# Binding a Bacteroidales glycosyltransferase family 2 protein

The target is a glycosyltransferase family 2 protein from Bacteroidales.

Target sequence: MKVAIVILNWNGKAMMQKYLSSIITCSPDYAGIIVADNNSSDGSIEYLRATYPNVQTIILEKNYGFAEGYNRALSQIEAEYYMLINSDVEVTSNWLQPLVSFMDSHTECSACQPKILSMYNRDSFEYAGAAGGFIDKYGYPFCRGRVFDKVEKDNGQYDSIAEIFWATGACMLVRSRDFWSAGGFDPRFFAHNEEIDLCWRMQITGSKIYCVPSSHVYHVGGGTLPKSSPMKTYLNFRNNLTMLYKNTDRSDLCKVMFMRLVLDYVAAFKMLIADRNYAEFKAVVKARHDFNKWRPEFKKARNDIQKNRRVKKIAGLYGKSLLWQFYFKGRHKYNMMPNI

Starting minibinder sequence: MPFKLNKKAKEALKKLFELLERVGREDFSESFEKEFDRYIDEHGDDFNGSGFLVLAMIIIAVILESDDPKFKRFMRRFYRRMFRRFRRRRRRR

Backbone model:
Amino acid sequence: MKVAIVILNWNGKAMMQKYLSSIITCSPDYAGIIVADNNSSDGSIEYLRATYPNVQTIILEKNYGFAEGYNRALSQIEAEYYMLINSDVEVTSNWLQPLVSFMDSHTECSACQPKILSMYNRDSFEYAGAAGGFIDKYGYPFCRGRVFDKVEKDNGQYDSIAEIFWATGACMLVRSRDFWSAGGFDPRFFAHNEEIDLCWRMQITGSKIYCVPSSHVYHVGGGTLPKSSPMKTYLNFRNNLTMLYKNTDRSDLCKVMFMRLVLDYVAAFKMLIADRNYAEFKAVVKARHDFNKWRPEFKKARNDIQKNRRVKKIAGLYGKSLLWQFYFKGRHKYNMMPNI
Amino acid sequence: MPFKLNKKAKEALKKLFELLERVGREDFSESFEKEFDRYIDEHGDDFNGSGFLVLAMIIIAVILESDDPKFKRFMRRFYRRMFRRFRRRRRRR
């Protein structure tokens, strides 16, 4: 199989009823469509069998979450490329071919994404991935078209193909050999940052990640502005710190972790003082505490990752502090960032 | 972790963030030195232990991230002046 399009589903019948048809009608014949069901109870499988009998299904024995669910589904699929796509994505008539053509002609590219636009505001980027994912030197993620909660309108300003740091898990074409050579997703990451962690591990060994904006899709997600919650903040900070511990080069690790201690608390206190959100502040403190307790479980993973390191400088790793640019300098857009 | 900011420290930190944001946009100058001097006069005694720790974290972040050597030197002096006032207040207790 040239491409396996894999949708990981958990109680997503309503989303599939709305959006699956675009994937079926807009996908070329060389791409197989597979729904991996994470043990749904909403009639998802019955709906698929009745409405799309030609769509292959993989039924998992329980809800394994995003990272482990994909690993278990993908291990049963033989393809040159995996296309990982959420059930709440509407694709376009030429969404897949530009991505496949790019990766076929760029063997160093292990993963790529299209331009991700908002379903509800179709002339704007979508929070999760926009026109390609980046991180700063301290691990804070951002995108071409989205920095923190500031999402841009798409005026074509990011329509160039670009090397990026991470491709969104909402719509990522990945070379299957490179996915497994990197070890797949880390299943301990339940949610958030697992795609960034994977993309980092691939780049450490010399692979590259790209955004190919000649393809675009529309994503429902959380709308144009994500709504934060203490649990979402907790998972994001805990997993981001874990990702930093696993992947940061030995020469930088102590400095990065010290600066993250300082920057995490400065950011939390600014949000507490300006936004008066005590629950978010407490979530950051708890995430840092739990990371410190949890870190020894990742020592073997870190050692294996660092032993395989071939690259010290990675293109999408921004050399300045995003927090400094955003809060101190008032730079809220990707194209305002100096030396990027 | 027991970070308990009193009301005065919260207001002082808010004013510090506002002043620093202006420096970031307008670049550091002699007129800002006067504004920081006024800040010390108005807010220098407003910090409890937790509040001063947050102040120190902010100043560390500024010193490490700024590429303006005059501003970095000024911020080190600013910290020392704030620390002396914090020490005097603690000795009274």
């Amino acid at each position: 199989m040239k491409v396996a399009i894999v949708i990981l589903n958990w109680n997503g019948k309503a989303m599939m009823q709305k959006y699956l048809s675009s994937i079926i009608t807009c996908s070329p014949d060389y791409a197989g469509i597979i729904v991996a069901d994470n043990n749904s109870s909403d009639g998802s499988i019955e709906y698929l069998r009745a409405t799309y009998p030609n769509v292959q299904t993989i039924i998992l024995e329980k809800n394994y979450g995003f990272a482990e669910g994909y690993n278990r589904a993908l291990s049963q699929i033989e393809a040159e490329y995996y296309m990982l796509i959420n059930s709440d994505v509407e694709v376009t008539s030429n969404w897949l071919q530009p991505l496949v053509s790019f990766m076929d002609s760029h063997t160093e590219c292990s993963a790529c994404q299209p331009k991700i636009l908002s379903m509800y505001n179709r002339d704007s980027f979508e929070y999760a991935g926009a026109a390609g994912g980046f991180i700063d030197k301290y691990g804070y993620p951002f995108c071409r078209g989205r920095v923190f909660d500031k999402v841009e309108k798409d005026n074509g300003q990011y329509d160039s193909i670009a090397e990026i740091f991470w491709a969104t898990g909402a719509c990522m074409l990945v070379r299957s050999r490179d996915f497994w050579s990197a070890g797949g997703f880390d299943p301990r990451f339940f949610a958030h940052n697992e795609e960034i962690d994977l993309c980092w591990r691939m780049q450490i060994t010399g692979s590259k990640i790209y955004c190919v904006p000649s393809s675009h899709v529309y994503h429902v997600g959380g709308g144009t502005l994500p709504k934060s919650s203490p649990m979402k903040t907790y998972l994001n900070f805990r997993n981001n710190l874990t990702m930093l511990y696993k992947n940061t080069d030995r020469s930088d690790l102590c400095k990065v972790m010290f600066m993250r201690l300082v920057l995490d608390y400065v950011a939390a206190f600014k949000m507490l003082i300006a936004d008066r959100n005590y629950a978010e502040f407490k979530a950051v403190v708890k995430a840092r505490h739990d990371f410190n307790k949890w870190r020894p479980e990742f020592k073997k993973a870190r050692n294996d990752i660092q032993k395989n390191r071939r690259v010290k400088k990675i293109a999408g790793l921004y050399g300045k502090s995003l927090l400094w640019q955003f809060y101190f300098k008032g730079r809220h857009k990707y194209n305002m960032m100096p030396n990027i | 972790m027991p970070f308990k900011l009193n009301k005065k420290a919260k207001e002082a930190l808010k004013k510090l963030f506002e002043l620093l944001e202006r420096v970031g946009r307008e670049d550091f100058s002699e007129s800002f030195e006067k504004e920081f001097d006024r800040y010390i006069d108005e807010h220098g005694d407003d910090f409890n232990g937790s509040g001063f720790l947050v102040l120190a974290m902010i100043i560390i972040a500024v010193i490490l991230e700024s590429d303006d050597p005059k501003f970095k030197r000024f911020m080190r002096r600013f910290y020392r002046r704030m620390f002396r006032r914090f020490r005097r207040r603690r000795r009274r207790r």

All structures and binding effects described here come from prediction, and none has been measured.

## The binder's third helix and the loop beyond it

Step 1 changes the binder's phenylalanine 3 to isoleucine and glutamate 65 to aspartate, and computed binding goes down sharply. In the starting design, Phe3 rests against the target's Tyr265 and Phe269, while Glu65 hydrogen bonds to the target's Tyr138 and lies along Ser321 and Trp324. The variant cannot be placed reliably on the target. Isoleucine lacks the aromatic face, and aspartate keeps the charge but has a shorter reach, so either could be responsible. The starting sequence remains the working design.

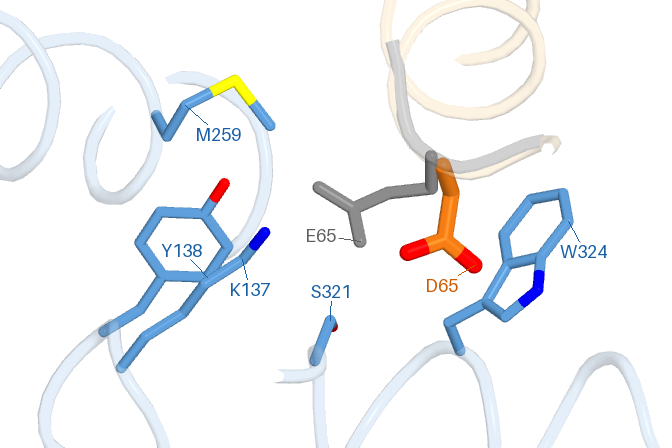
Glutamate 65 to aspartate is laid onto the earlier design's pose near the target's Tyr138, Ser321 and Trp324, with the old side chain gray, the new one orange and target residues blue. The close-ups each come from a single predicted structure, whose polar contacts are dashed; the text counts only contacts that most of the models share.

Step 2 changes leucine 55 to valine and alanine 61 to methionine, both in the binder's third helix. The result is expected to be a much stronger binder. Ala61 only grazes the target's Val262, Leu263 and Trp324, whereas Met61 settles against Leu263, Val266, Trp324 and Phe328. A long, flexible, nonpolar side chain suits such a mixed aliphatic and aromatic surface. Position 55 has no lasting target contact with either residue, so methionine is the likelier cause, though it is not tested alone. Around the target's Phe328, the binder's Glu21 gains contact while its Val23 and Phe71 lose it. Both changes enter the working design.

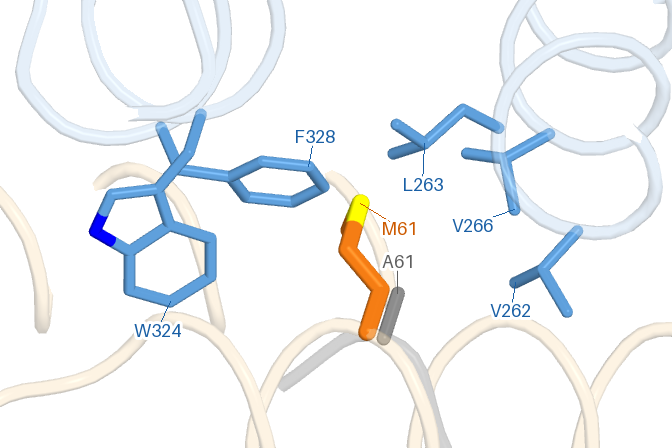
Alanine 61 to methionine is shown with the target's Val262, Leu263, Val266, Trp324 and Phe328.

In step 3, the binder's isoleucine 58 goes to phenylalanine and leucine 64 to alanine, again in the third helix. Computed binding goes up. Ile58 meets the target's Val266, and the larger Phe58 keeps that contact while extending to Phe269, pairing one aromatic ring with another. Ala64 still touches the target's Met259, as leucine did. Elsewhere, the binder's Ile60 gains the target's Phe258, its Phe17 leaves Val266, and its Glu21 loses a salt bridge to Lys270. Broader hydrophobic coverage may outweigh these losses, but the credit belongs to the pair of changes, and both are kept.

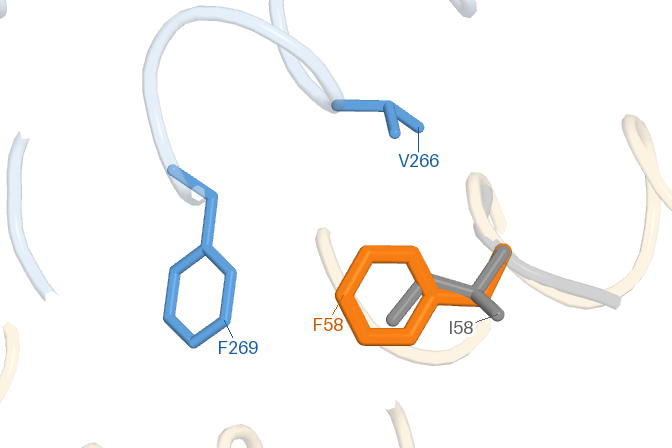
Isoleucine 58 to phenylalanine appears beside the target's Val266 and Phe269.

Step 4 changes lysine 10 to glutamate in the binder's first helix and isoleucine 60 to valine in its third. Computed binding stays about level. Lys10 leans on the target's Ile273, while Glu10 only brushes Phe269, Leu272 and Ile273. Val60 retains isoleucine's contacts with the target's Phe258 and Val262. The lysine contact seems dispensable, and a slightly smaller branched residue appears adequate at position 60. Neither change is carried forward.

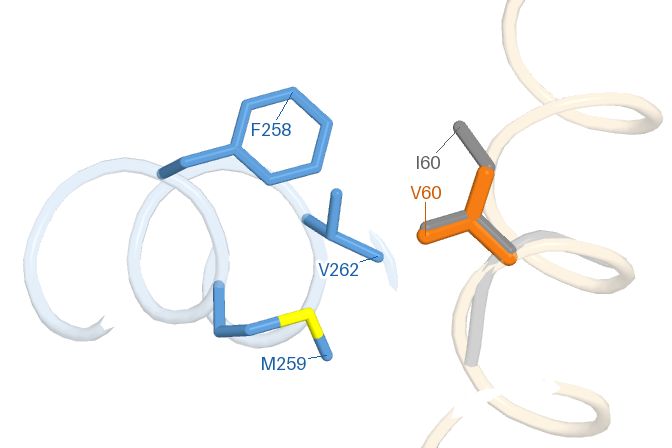
Isoleucine 60 to valine is drawn with the target's Phe258, Met259 and Val262.

Step 5 changes the binder's aspartate 67 to methionine, giving what is expected to be a much weaker binder. In the working design, Asp67 sits in the loop after the third helix and forms a salt bridge with the target's Lys320. Methionine cannot pair with that charge, and the variant has no dependable bound arrangement. This change is made alone, so the loss traces to position 67, although the cause could be the shape of the loop as well as the missing salt bridge. Aspartate stays.

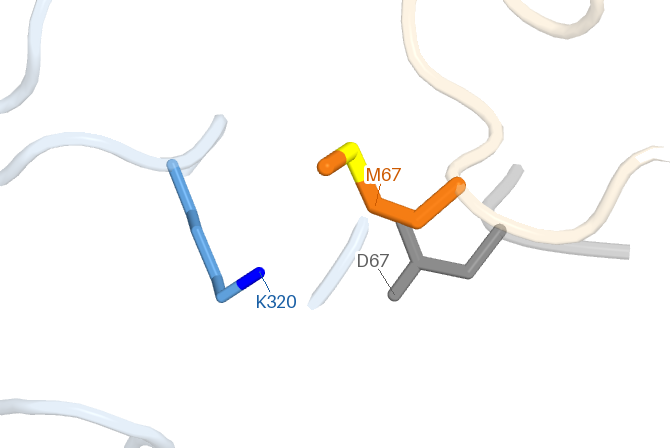
Aspartate 67 to methionine is laid onto the earlier design's pose next to the target's Lys320.

With step 6, lysine 14 becomes asparagine in the binder's first helix and isoleucine 60 becomes phenylalanine in its third. Computed binding goes down. Asn14 touches the target's Ile273 just as lysine does, and Phe60 adds Met259 to the existing contacts with Phe258 and Val262. However, the binder's Glu21 loses the target's Phe328, and its Glu65 loses a salt bridge with Lys137. The bulky ring may shift how the binder sits, or asparagine, which favors helices less than lysine, may unsettle the first helix. The working design is unchanged.

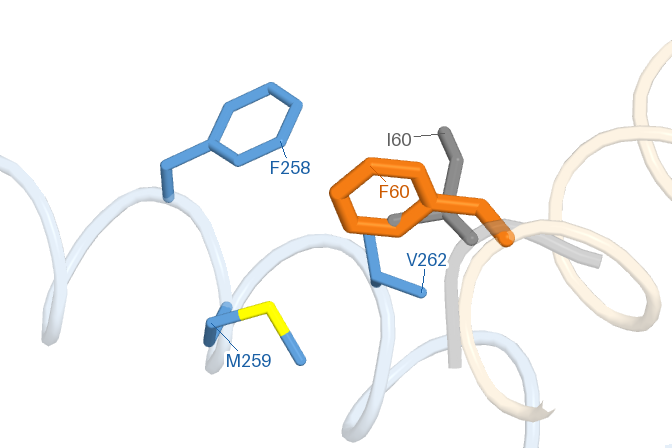
Isoleucine 60 to phenylalanine is shown against the target's Phe258, Met259 and Val262.

## The binder's first helix and the surface around target Phe328

Step 7 changes phenylalanine 17 to arginine in the binder's first helix and phenylalanine 58 to leucine in its third. This variant is expected to be a weaker binder. Arg17 keeps contact with the target's Lys270 and Phe328, but it replaces a nonpolar ring with a positive charge close to a lysine. Leu58 holds on to the target's Val266 and gives up Phe269. Charge repulsion and reduced packing are both plausible explanations, and the working design retains both phenylalanines.

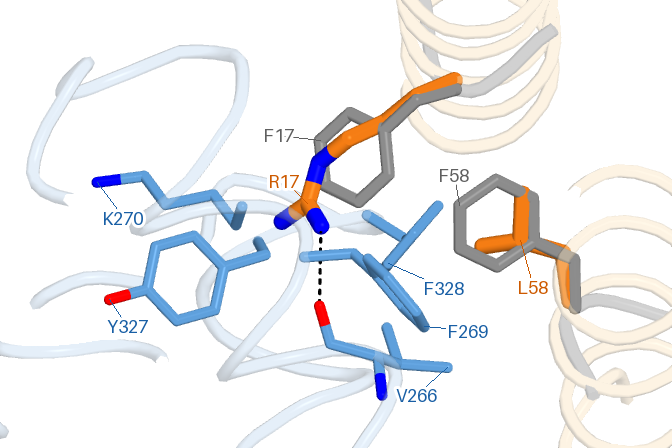
Phenylalanine 17 to arginine and phenylalanine 58 to leucine are drawn with the target's Val266, Phe269, Lys270, Tyr327 and Phe328.

Step 8 changes the binder's glycine 24 to threonine and returns phenylalanine 58 to isoleucine, and computed binding hardly moves. Gly24, in the first helix, makes a backbone hydrogen bond to the target's Lys329. Thr24 preserves it, nestles against Trp324 and Phe328, and hydrogen bonds to the Phe328 backbone. Ile58, by contrast, loses the target's Phe269 and only skims Val266. The binder's Phe17 regains Val266, its Glu21 recovers the Lys270 salt bridge, and its Arg25 hydrogen bonds to the Phe328 backbone. These gains may offset a loss at position 58, but the two effects are not separated. Neither change is adopted.

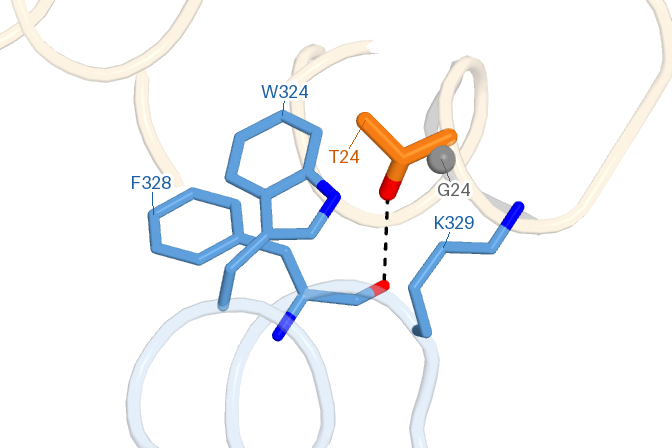
Glycine 24 to threonine appears with the target's Trp324, Phe328 and Lys329.

In step 9, phenylalanine 17 goes to proline and arginine 25 to aspartate, both in the binder's first helix. Computed binding goes down steeply, and the variant's position on the target becomes uncertain. Proline removes the ring that lies against the target's Lys270 and Phe328, and it cannot donate the backbone hydrogen bond a helix needs. Arg25 has only light contact with the target's stretch from Tyr327 to Gly330. Helix disruption is therefore the likelier explanation, though the charge reversal may contribute. Both changes are dropped.

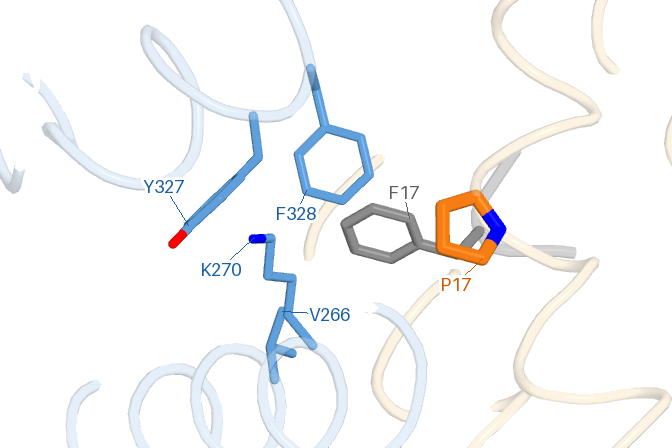
Phenylalanine 17 to proline is laid onto the earlier design's pose among the target's Val266, Lys270, Tyr327 and Phe328.

Step 10 changes the binder's phenylalanine 17 to tryptophan and glutamate 65 to tryptophan. A far weaker binder is expected, and no trustworthy complex emerges. At position 17, beside the target's Lys270 and Phe328, one aromatic ring replaces another. The change at position 65 is more drastic: glutamate forms a salt bridge with the target's Lys137, hydrogen bonds to Tyr138, and lies against Tyr138, Ser321 and Trp324. A bulky, neutral indole cannot reproduce that polar network. This step alone cannot assign the loss to either position, and the working design stays as it is.

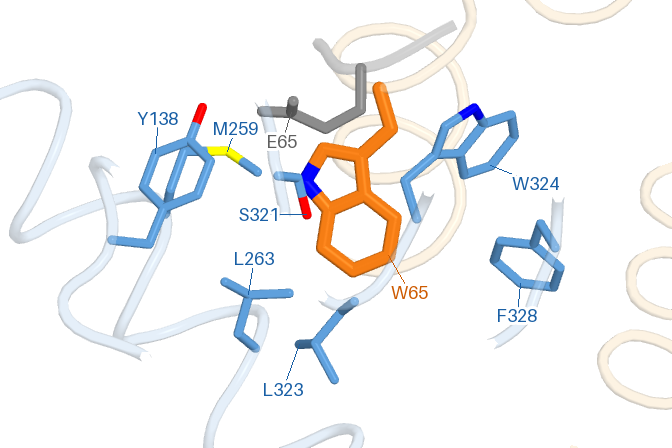
Glutamate 65 to tryptophan is shown with target residues including Tyr138, Met259, Ser321 and Trp324.

Step 11 changes leucine 19 to isoleucine and glutamate 21 to isoleucine in the binder's first helix, leaving computed binding essentially unchanged. Position 19 has no persistent target contact before or after. Ile21 rests on the target's Phe328 as glutamate does, and the binder's Ile60 picks up Met259. Position 21 thus seems to need no charge in this design, and to gain little from a more hydrophobic residue. The changes are set aside.

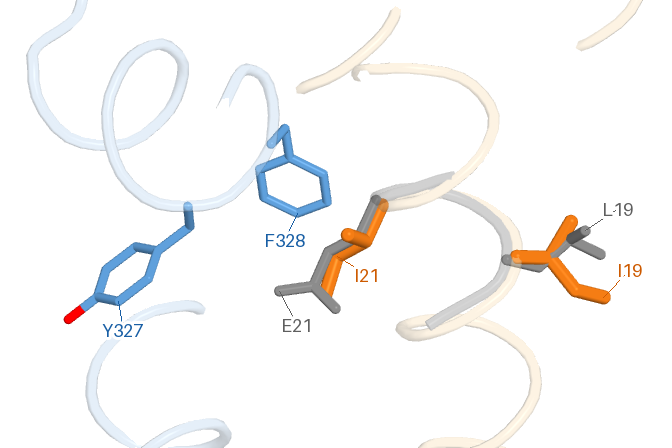
Glutamate 21 to isoleucine and leucine 19 to isoleucine are drawn with the target's Tyr327 and Phe328.

## The binder's N-terminal region and the face around target Phe269

Step 12 changes leucine 5 to arginine in the binder's N-terminal loop and leucine 13 to isoleucine in its first helix. Computed binding goes down by a wide margin. Both leucines lie against the target's Phe269. Ile13 maintains that contact, but Arg5 finds no stable partner, and the binder's Phe3 comes away from the target's Tyr265 and Phe281. This suggests that Leu5 holds the loop on a hydrophobic patch that suits a charged residue poorly, although a contribution from isoleucine cannot be excluded. Both leucines remain.

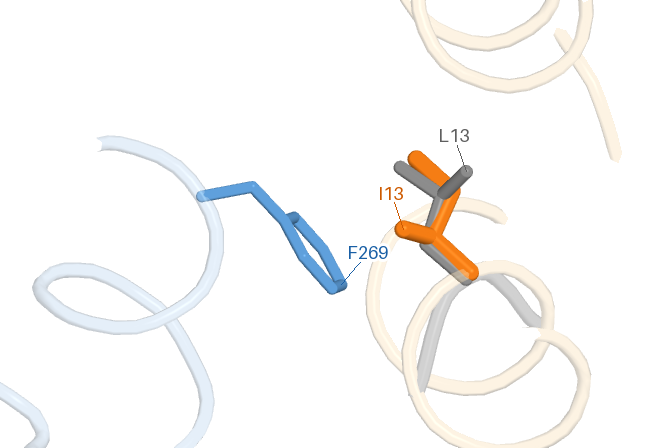
Leucine 13 to isoleucine is shown beside the target's Phe269.

Step 13 changes the binder's methionine 1 to tyrosine, with no appreciable effect on computed binding. Met1 makes no consistent target contact, and Tyr1 merely grazes the target's Tyr278, Phe281 and Val285. The chain end is probably too mobile for a ring to settle there. Methionine is retained.

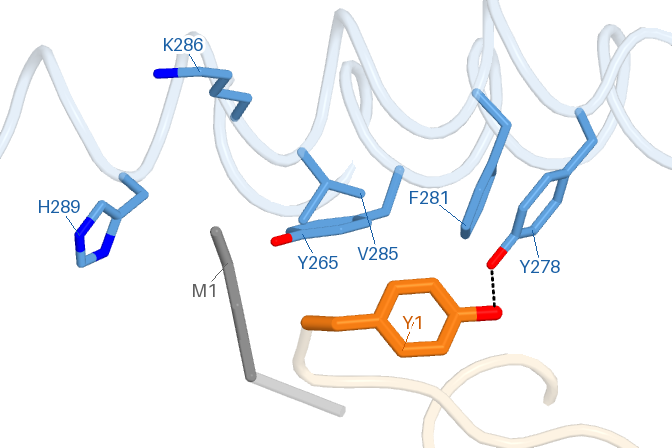
Methionine 1 to tyrosine appears with target residues including Tyr278, Phe281 and Val285.

Step 14 changes the binder's phenylalanine 17 to tryptophan on its own, and the variant is expected to be a stronger binder. Trp17 keeps the contacts with the target's Lys270 and Phe328 and adds Val266 and Tyr327. Its larger ring apparently spans this surface more fully. The binder's Glu65 also gains a hydrogen bond to the backbone of the target's Ser321, and bonds to Trp324 through its own backbone. Since Trp17 is favorable alone, the loss in step 10 points to tryptophan at position 65. The change joins the working design.

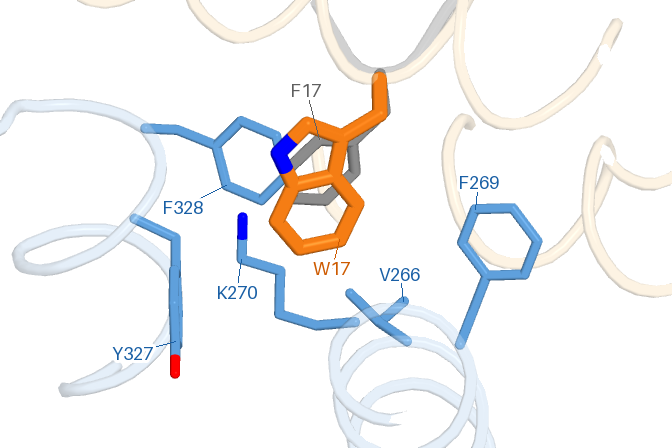
Phenylalanine 17 to tryptophan is drawn with the target's Val266, Phe269, Lys270, Tyr327 and Phe328.

## What the target wants from a binder

The best design overall comes from step 14 and carries Trp17, Val55, Phe58, Met61 and Ala64. Its interface is modelled with confidence, and it is expected to be a much stronger binder than the starting design.

Final sequence: MPFKLNKKAKEALKKLWELLERVGREDFSESFEKEFDRYIDEHGDDFNGSGFLVVAMFIIMVIAESDDPKFKRFMRRFYRRMFRRFRRRRRRR

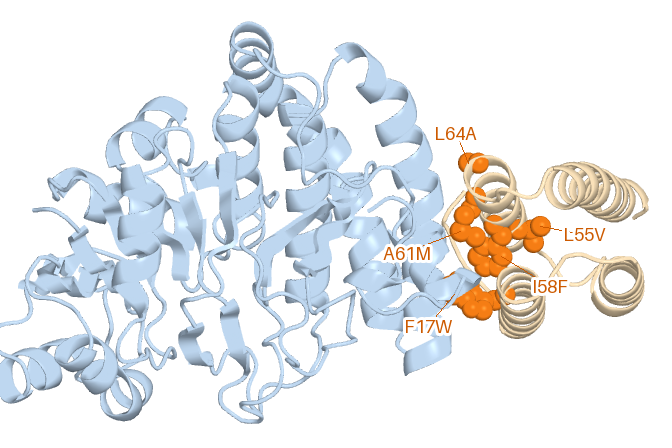
The final complex is shown with the target pale blue, the binder pale orange and the side chains that differ from the start as orange spheres.

The predictions favor large nonpolar side chains across the target's Leu263, Val266, Phe269, Trp324, Tyr327 and Phe328. Tryptophan at binder position 17 has the most direct support. Methionine at 61 and phenylalanine at 58 cover the adjoining surface, though each arrived with a second change. The binder's Phe3 and Leu5 appear to secure the N-terminal loop against the target's Tyr265, Phe281 and Phe269.

At the polar edge, the predictions favor glutamate at binder position 65, with the reach to hydrogen bond to the target's Tyr138 and Ser321. They also favor keeping Asp67, although its salt bridge to the target's Lys320 is not among the final design's contacts. Binder positions 1, 10, 19 and 21 tolerate the changes tried, and either isoleucine or valine serves at 60.

The clearest things to avoid are tryptophan at binder position 65 and methionine at 67. Paired changes also caution against arginine at 5, arginine or proline at 17, leucine at 58, phenylalanine at 60 and aspartate at 65. Added bulk is predicted to help where it covers the central hydrophobic surface while leaving the neighboring polar contacts room to form.